Substitutions in a minibinder against a Kutzneria LuxR-family regulator

The target is a LuxR-family transcriptional regulator (maltose regulon positive regulatory protein) from Kutzneria sp.

Target sequence, possibly a single domain of the protein: MLDVGAARTAPCHDPAKPSVPRTPLEELSEREDEIARLVARGLTNRQVATHLGISPHTVNFHLRRIFRKLSITTRVRLGHLIAQVDSEHGTPVSR

Starting 84-residue minibinder: PSFDEFFDRVPDRDLDRLRERALRRIRRASGGSWSEATVEREAFRFFQAFFDAAEERFEPRTLAEFERAFDRYYDRVERYLRAQ

Computed backbone of the complex, before any changes:
């Protein structure tokens, strides 16, 4: 009756690959990564623009490219993706 | 180099300069009848569309080549808007 079976999506890796595929965040340029992380912290486009010394339109332009590269559609999703990646794969330092 | 690599090397000042040029061109094509908010929204929409298309199909070798393609695109946009 409990045939959804061992329900555990196994944490088994694909053994044919010695390392994981690139994370979605590796497809971002340095500028795009910087913007994505500021947005993930809850900054508005205007606040990001002020922080970086660029126009809010340029920020929005980069955000649209970030969304395309990551295959996401919302800022909320971006925040969740970054938090997930940082907690699972790559907080280079567990600070 | 890929479009992302080319684009990453374009200073934000140059992107802002192109955005300002787009704004001026759209404002002119509107004939002065659009609010600044509408000019900004439409200029951004066409700006985004140009870069989306360039990402898919265009690998400029220089900023000058990219700017020429940008200006030719905006020539078409202006014709479209004036026909509305």
């Amino acid at each position: 009756m409990l045939d959804v079976g061992a329900a555990r999506t196994a944490p088994c890796h694909d053994p044919a690959k010695p390392s994981v595929p690139r994370t979605p965040l590796e497809e971002l340029s340095e500028r795009e990564d910087e913007i994505a992380r500021l947005v993930a912290r809850g900054l508005t486009n205007r606040q990001v623009a002020t922080h970086l010394g660029i126009s809010p339109h340029t920020v929005n332009f980069h955000l649209r490219r970030i969304f395309r590269k990551l295959s996401i559609t919302t800022r909320v999703r971006l925040g969740h993706l970054i938090a997930q990646v940082d907690s699972e794969h790559g907080t280079p330092v567990s600070r | 180099p890929s479009f992302d690599e080319f684009f990453d090397r374009v200073p934000d000042r140059d992107l802002d300069r192109l955005r300002e040029r787009a704004l001026r061109r759209i404002r002119r094509a509107s004939g002065g009848s659009w609010s600044e908010a509408t000019v900004e929204r439409e200029a951004f929409r066409f700006f985004q569309a140009f870069f989306d298309a360039a990402e898919e199909r265009f690998e400029p070798r220089t900023l000058a080549e990219f700017e020429r393609a940008f200006d030719r695109y905006y020539d078409r946009v202006e014709r479209y808007l004036r026909a509305q």

All structures and effects on binding described here come from computational models of the complex, and none was measured.

The first mutant of the binder was F7D+E55Y+E56R, with the starting design as the baseline. F7, in helix 1, had packed against target F61, H62 and R65 and made a backbone hydrogen bond to R31. In helix 3, E55 had only grazed target R65 and R68, and E56 had no consistent contact. The mutant was expected to be a weaker binder, and it could not be reliably placed on the target. Putting a charge beside the target's F61 ring may have been costly, although the substitutions were not separated.

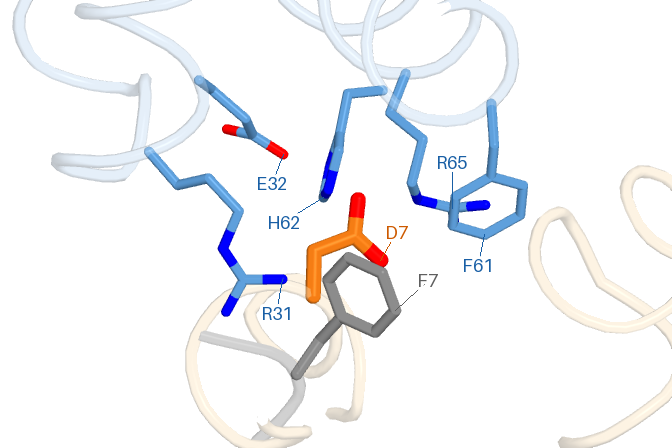
F7D laid onto the baseline pose near target R31, F61, H62 and R65, with the old side chain in gray, the new one in orange and target residues in blue. Each close-up shows one of several predicted models, with close polar atoms joined by dashes; a bond that most other predictions lack is treated as absent in the text.

F51I changed a helix 3 residue that rested against target F61. It was predicted to destabilize the complex, and the binding mode became uncertain. Isoleucine is also hydrophobic, but it is shorter and branched, so it may have lacked the reach and flat face needed here.

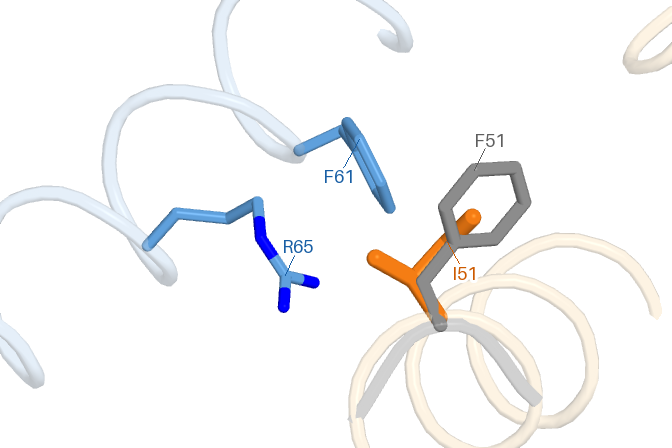
F51I laid onto the baseline pose beside target F61 and R65.

E55D shortened the helix 3 glutamate that brushed target R65 and R68. Affinity was expected to fall, and no dependable pose emerged. Because the charge was unchanged, the likelier causes were the shorter reach toward the arginines and aspartate's poorer fit in helices.

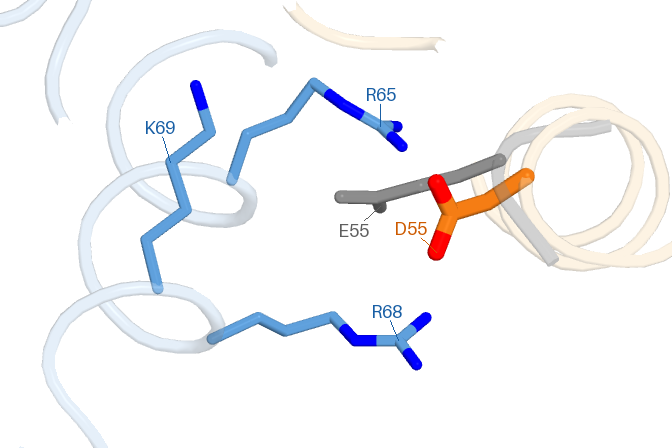
E55D laid onto the baseline pose near target R65, R68 and K69.

D4Y replaced a helix 1 aspartate that lay against target K69. The prediction was for weaker binding, with no clear docking arrangement. Tyrosine probably gave up a useful attraction to this positively charged part of the target.

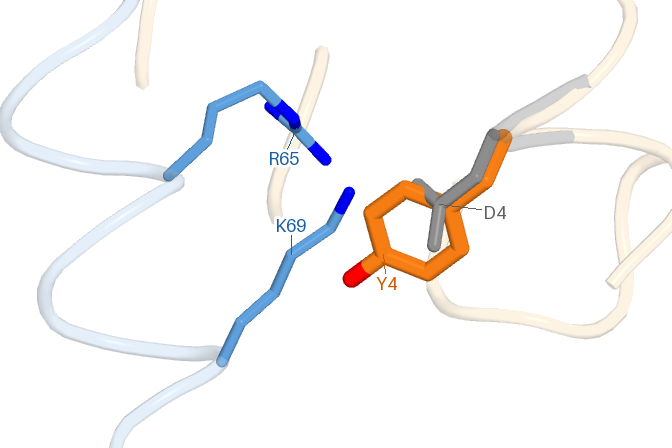
D4Y laid onto the baseline pose near target R65 and K69.

F7H+F44Q+F51W altered three phenylalanines. F7 had contacted target R31, F61, H62 and R65, while in helix 3 F44 had touched target N60 and F51 had touched target F61. Together the substitutions were expected to reduce affinity, leaving the pose unresolved. Two sites became more polar and the third bulkier, and any of these changes could have disturbed the packing.

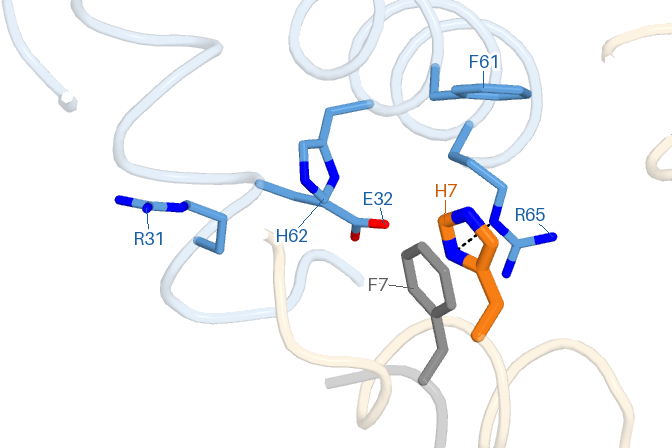
F7H with target R31, E32, F61, H62 and R65.

F3M changed a helix 1 residue that had only a glancing contact with target R65. This mutant was expected to bind more weakly, and its position on the target was uncertain. So slight a contact did not explain the result.

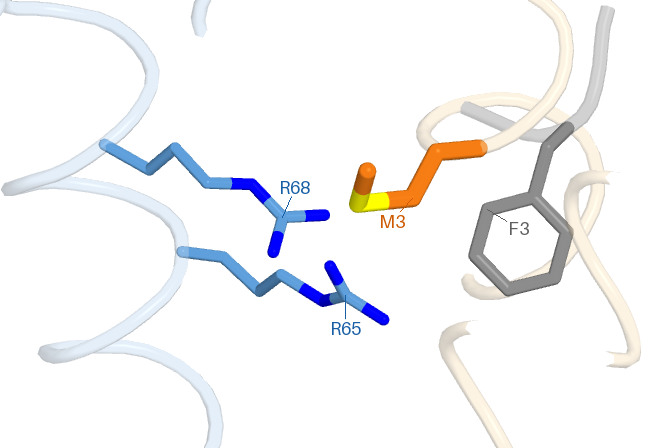
F3M near target R65 and R68.

In D12F+R19E+E55Y, the first two sites lay in helix 2. D12 had formed a salt bridge with target R31 and packed against I54 and T58, R19 had leaned on target H57, and E55 had skimmed target R65 and R68. The combination was predicted to destabilize the complex and gave no trustworthy pose. Losing the salt bridge was one plausible cause, though the other substitutions may have contributed.

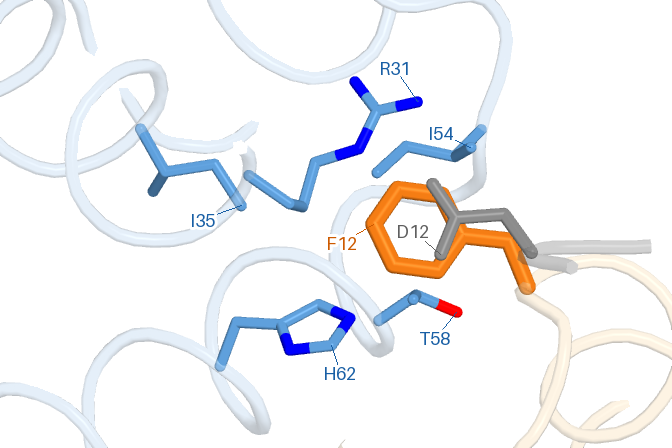
D12F among target R31, I35, I54, T58 and H62.

E56Y put an aromatic ring at a helix 3 position that had no regular partner on the target. Reduced affinity was expected, and the model did not settle on a binding mode. The contacts offered no explanation.

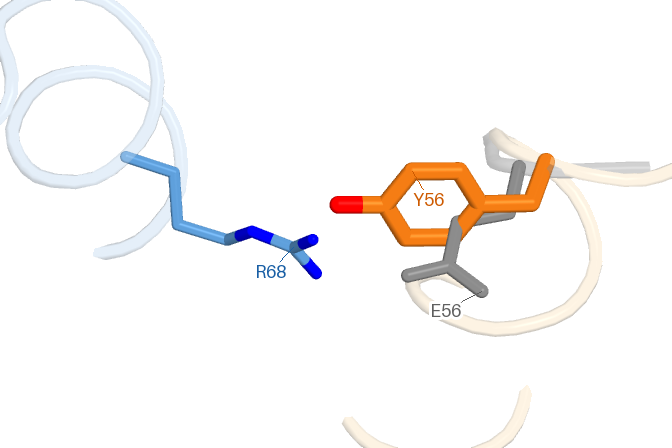
E56Y laid onto the baseline pose near target R68.

F44W+Q48M+T62D combined two helix 3 substitutions with one in a loop. F44 had touched target N60, Q48 had packed against target F61 and R64, and T62 had no lasting contact. Affinity was expected to stay about the same, and the starting design remained the baseline. With the pose uncertain, it was unclear whether the substitutions were each neutral or offset one another.

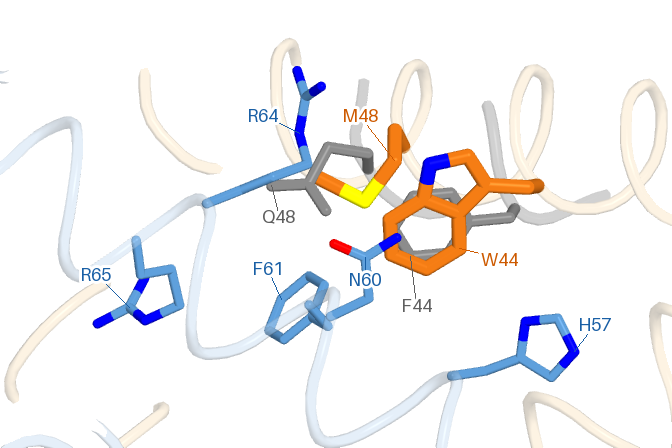
F44W and Q48M with target H57, N60, F61, R64 and R65.

F3W enlarged the helix 1 ring that just reached target R65. The result was a predicted weaker binder without a reliable pose. Since methionine had fared similarly, phenylalanine may have suited the binder's own packing, something the interface contacts could not establish.

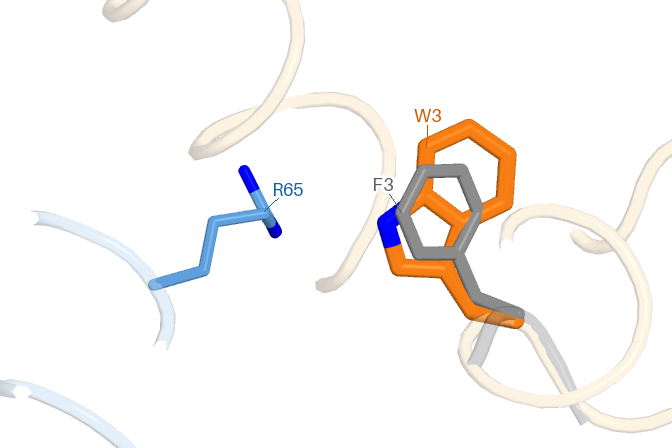
F3W laid onto the baseline pose near target R65.

D16E lengthened a helix 2 side chain that hydrogen-bonded to target T58. It was expected to enhance affinity and became the new baseline. E16 kept that bond, packed against T58 and added a hydrogen bond to the backbone of target S55. The extra methylene probably brought the carboxylate within reach of the target's loop. The binder also shifted, and its F44 lost contact with target N60.

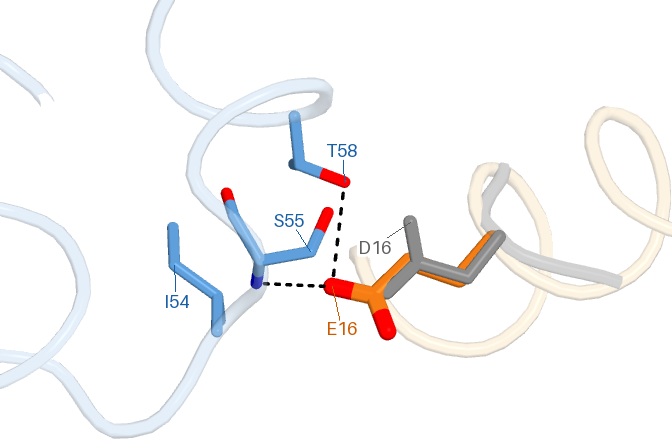
D16E with target I54, S55 and T58, the old binder laid onto the new pose.

D8F replaced a helix 1 aspartate that, in the new baseline, formed salt bridges with target R65 and K69 and touched S29, while sitting near the like charge of target E32. The substitution was predicted to destabilize the complex severely, and no convincing pose was found. The salt bridges apparently mattered much more than any relief from repulsion, and the ring may also have been too bulky.

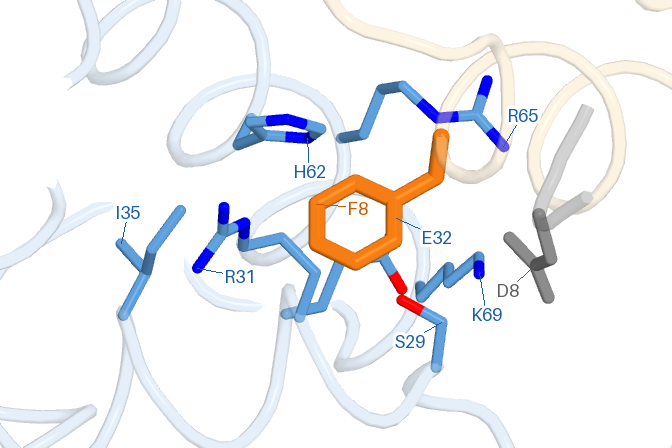
D8F laid onto the baseline pose near target S29, E32, R65 and K69.

D12Y+R19L+E55D changed three charged residues. D12 had paired with target R31, hydrogen-bonded to H62 and packed against I54 and T58. R19 had packed against and hydrogen-bonded to target H57, and E55 now had salt bridges to target R65 and R68. The mutant was expected to be a weaker binder, and its placement was unreliable. E55D had already been unfavorable alone in the starting design, so the loss could not be assigned to the helix 2 substitutions.

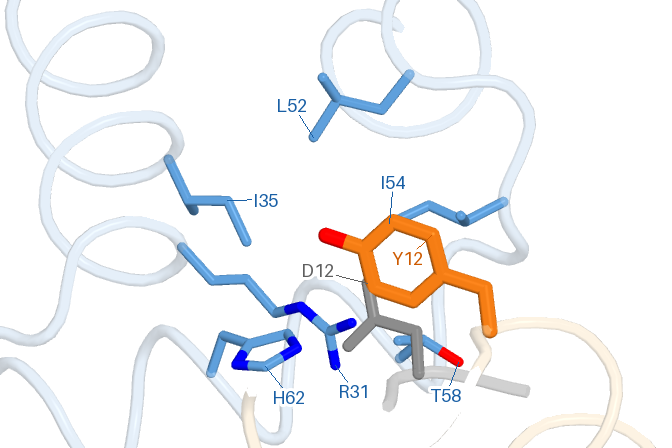
D12Y near target R31, I54, T58 and H62.

R19F exchanged the helix 2 arginine, with its hydrogen bond and packing against target H57, for an aromatic residue. This was predicted to stabilize the complex, and it joined D16E in the baseline. F19 retained the packing without the hydrogen bond, and in a shifted pose the binder's E40 also met H57. A flat ring may have complemented the histidine better than a flexible chain, and it removed a positive charge facing a largely basic target helix.

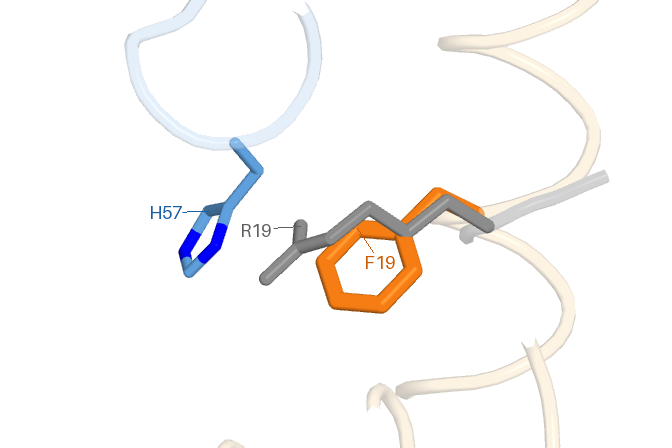
R19F beside target H57.

D4E extended the helix 1 aspartate, which by now formed salt bridges with target R65 and R68 and packed against K69. Despite the conserved charge, it was expected to reduce affinity. E4 paired only with K69, and as the pose moved, the binder's D8 lost its contact with target S29 and its salt bridge to K69, though it also drew away from E32. The shorter side chain seemed to fit this network of charges better.

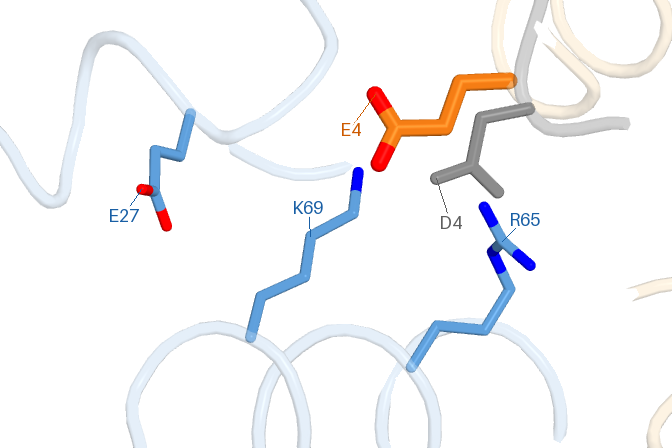
D4E with target E27, R65 and K69, the old binder laid onto the new pose.

D4P+W34F+R76A replaced the same aspartate, the partner of target R65, R68 and K69, along with loop residue W34 and helix 4 residue R76, neither of which regularly touched the target. Weaker binding was predicted. P4 only grazed R65, and F34 and A76 made no consistent contacts. The binder shifted, losing the packing of E16 on target T58, E40 on target H57 and Q48 on target F61. The missing salt bridges were a likely cause, but the other substitutions could have affected the fold.

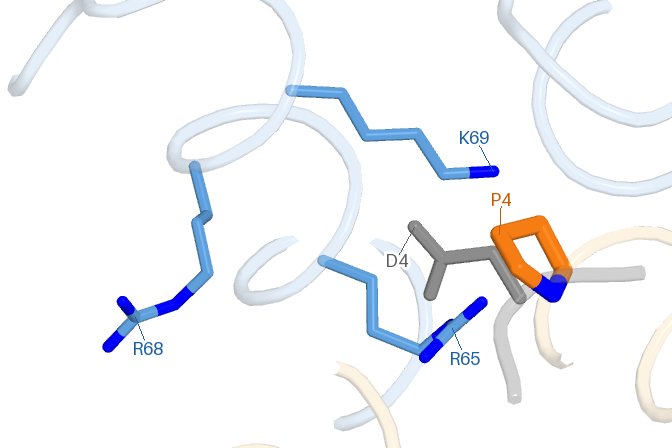
D4P near target R65, R68 and K69.

In F7I+Q48M+E56R, F7 had packed against target F61, H62 and R65, Q48 had touched target F61 and R64 and hydrogen-bonded to R64, and E56 had no steady partner. This mutant was expected to be a much stronger binder, and all three substitutions entered the baseline. I7 packed against F61 and R65, M48 kept the packing on F61 and R64 without the hydrogen bond, and R56 still had no regular contact. In the shifted pose, the binder's D4 gained a backbone hydrogen bond to target R65, while E55 lost its salt bridge to that arginine. A closer hydrophobic fit around F61 was a plausible reason for the gain. No single substitution could be credited, however, and Q48M and E56R had each appeared earlier in combinations with no predicted benefit.

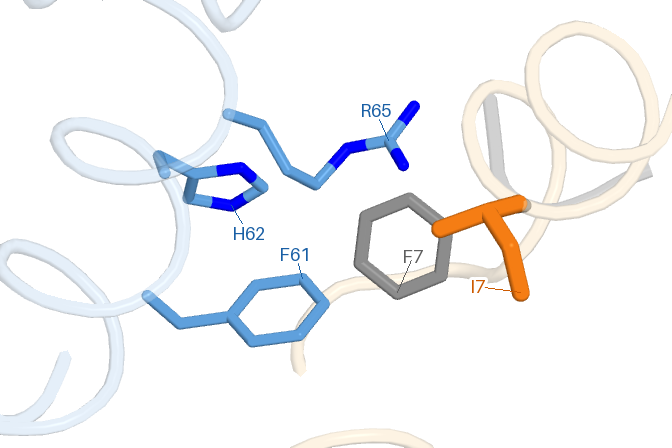
F7I with target F61, H62 and R65.

D4P+F44W+Y74F changed residues in helices 1, 3 and 4. D4 had salt bridges to target R65 and R68, a backbone hydrogen bond to R65 and packing against K69. F44 now lay against target H57, N60 and F61, and Y74 had no consistent contact. A large loss of affinity was expected. P4 kept only the backbone bond, W44 touched N60 and F61 but not H57, and F74 stayed out of the interface. New packing of the binder's E16 on target S55 and a salt bridge from its D52 to target R68 did not compensate. Since F44W had earlier been part of a neutral combination, D4P was the likelier cause, though it was never tested alone.

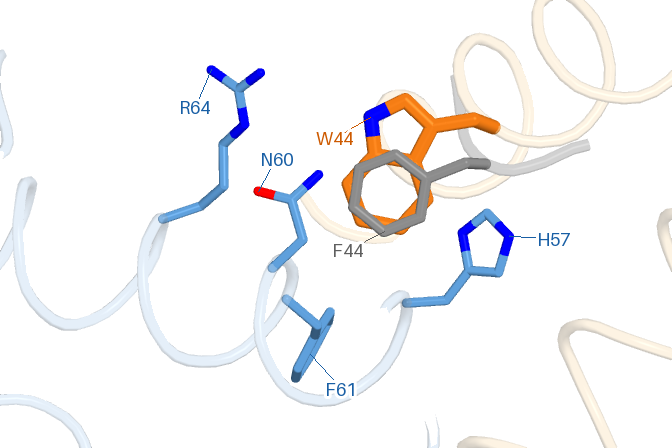
F44W with target H57, N60, F61 and R64.

The best design overall carried F7I+D16E+R19F+Q48M+E56R. Its interface was modelled with confidence, and it was expected to be a much stronger binder than the starting design.

Final sequence: PSFDEFIDRVPDRDLERLFERALRRIRRASGGSWSEATVEREAFRFFMAFFDAAERRFEPRTLAEFERAFDRYYDRVERYLRAQ

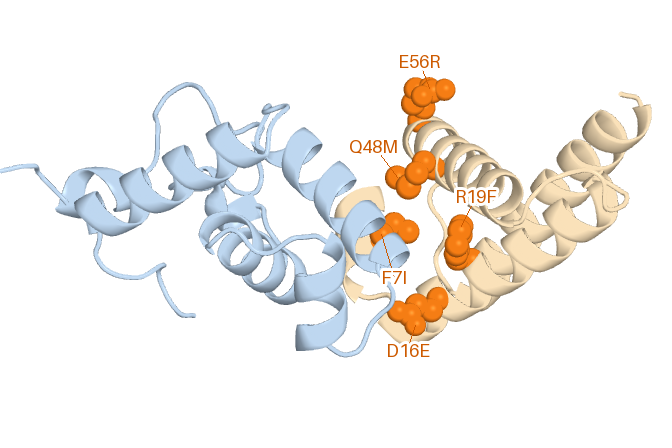
The final complex, with the target in pale blue, the binder in pale orange and the side chains that differ from the start as orange spheres.

Taken together, the predictions favored a hydrophobic cluster around target F61, formed by the binder's I7, L15, F44, F47, M48 and F51. Phenylalanine was preferred to isoleucine at position 51, while the support for I7 and M48 came only from a combination. Next to this cluster, the models favored F19 against target H57, and a glutamate at position 16 long enough to reach both target T58 and the backbone of S55.

The target's basic residues were best met by acids of the appropriate length: binder D4 for R65 and R68, D8 for R65 and K69, and E55 for R68. Binder D12 paired with target R31, although it was only ever replaced alongside other residues. The predictions argued against exchanging these acids for rings or proline, lengthening D4, shortening E55, or placing polar side chains at position 7, the last again judged only from combinations. They also favored keeping F3 and avoiding tyrosine at position 56, even though those sites had little or no contact with the target.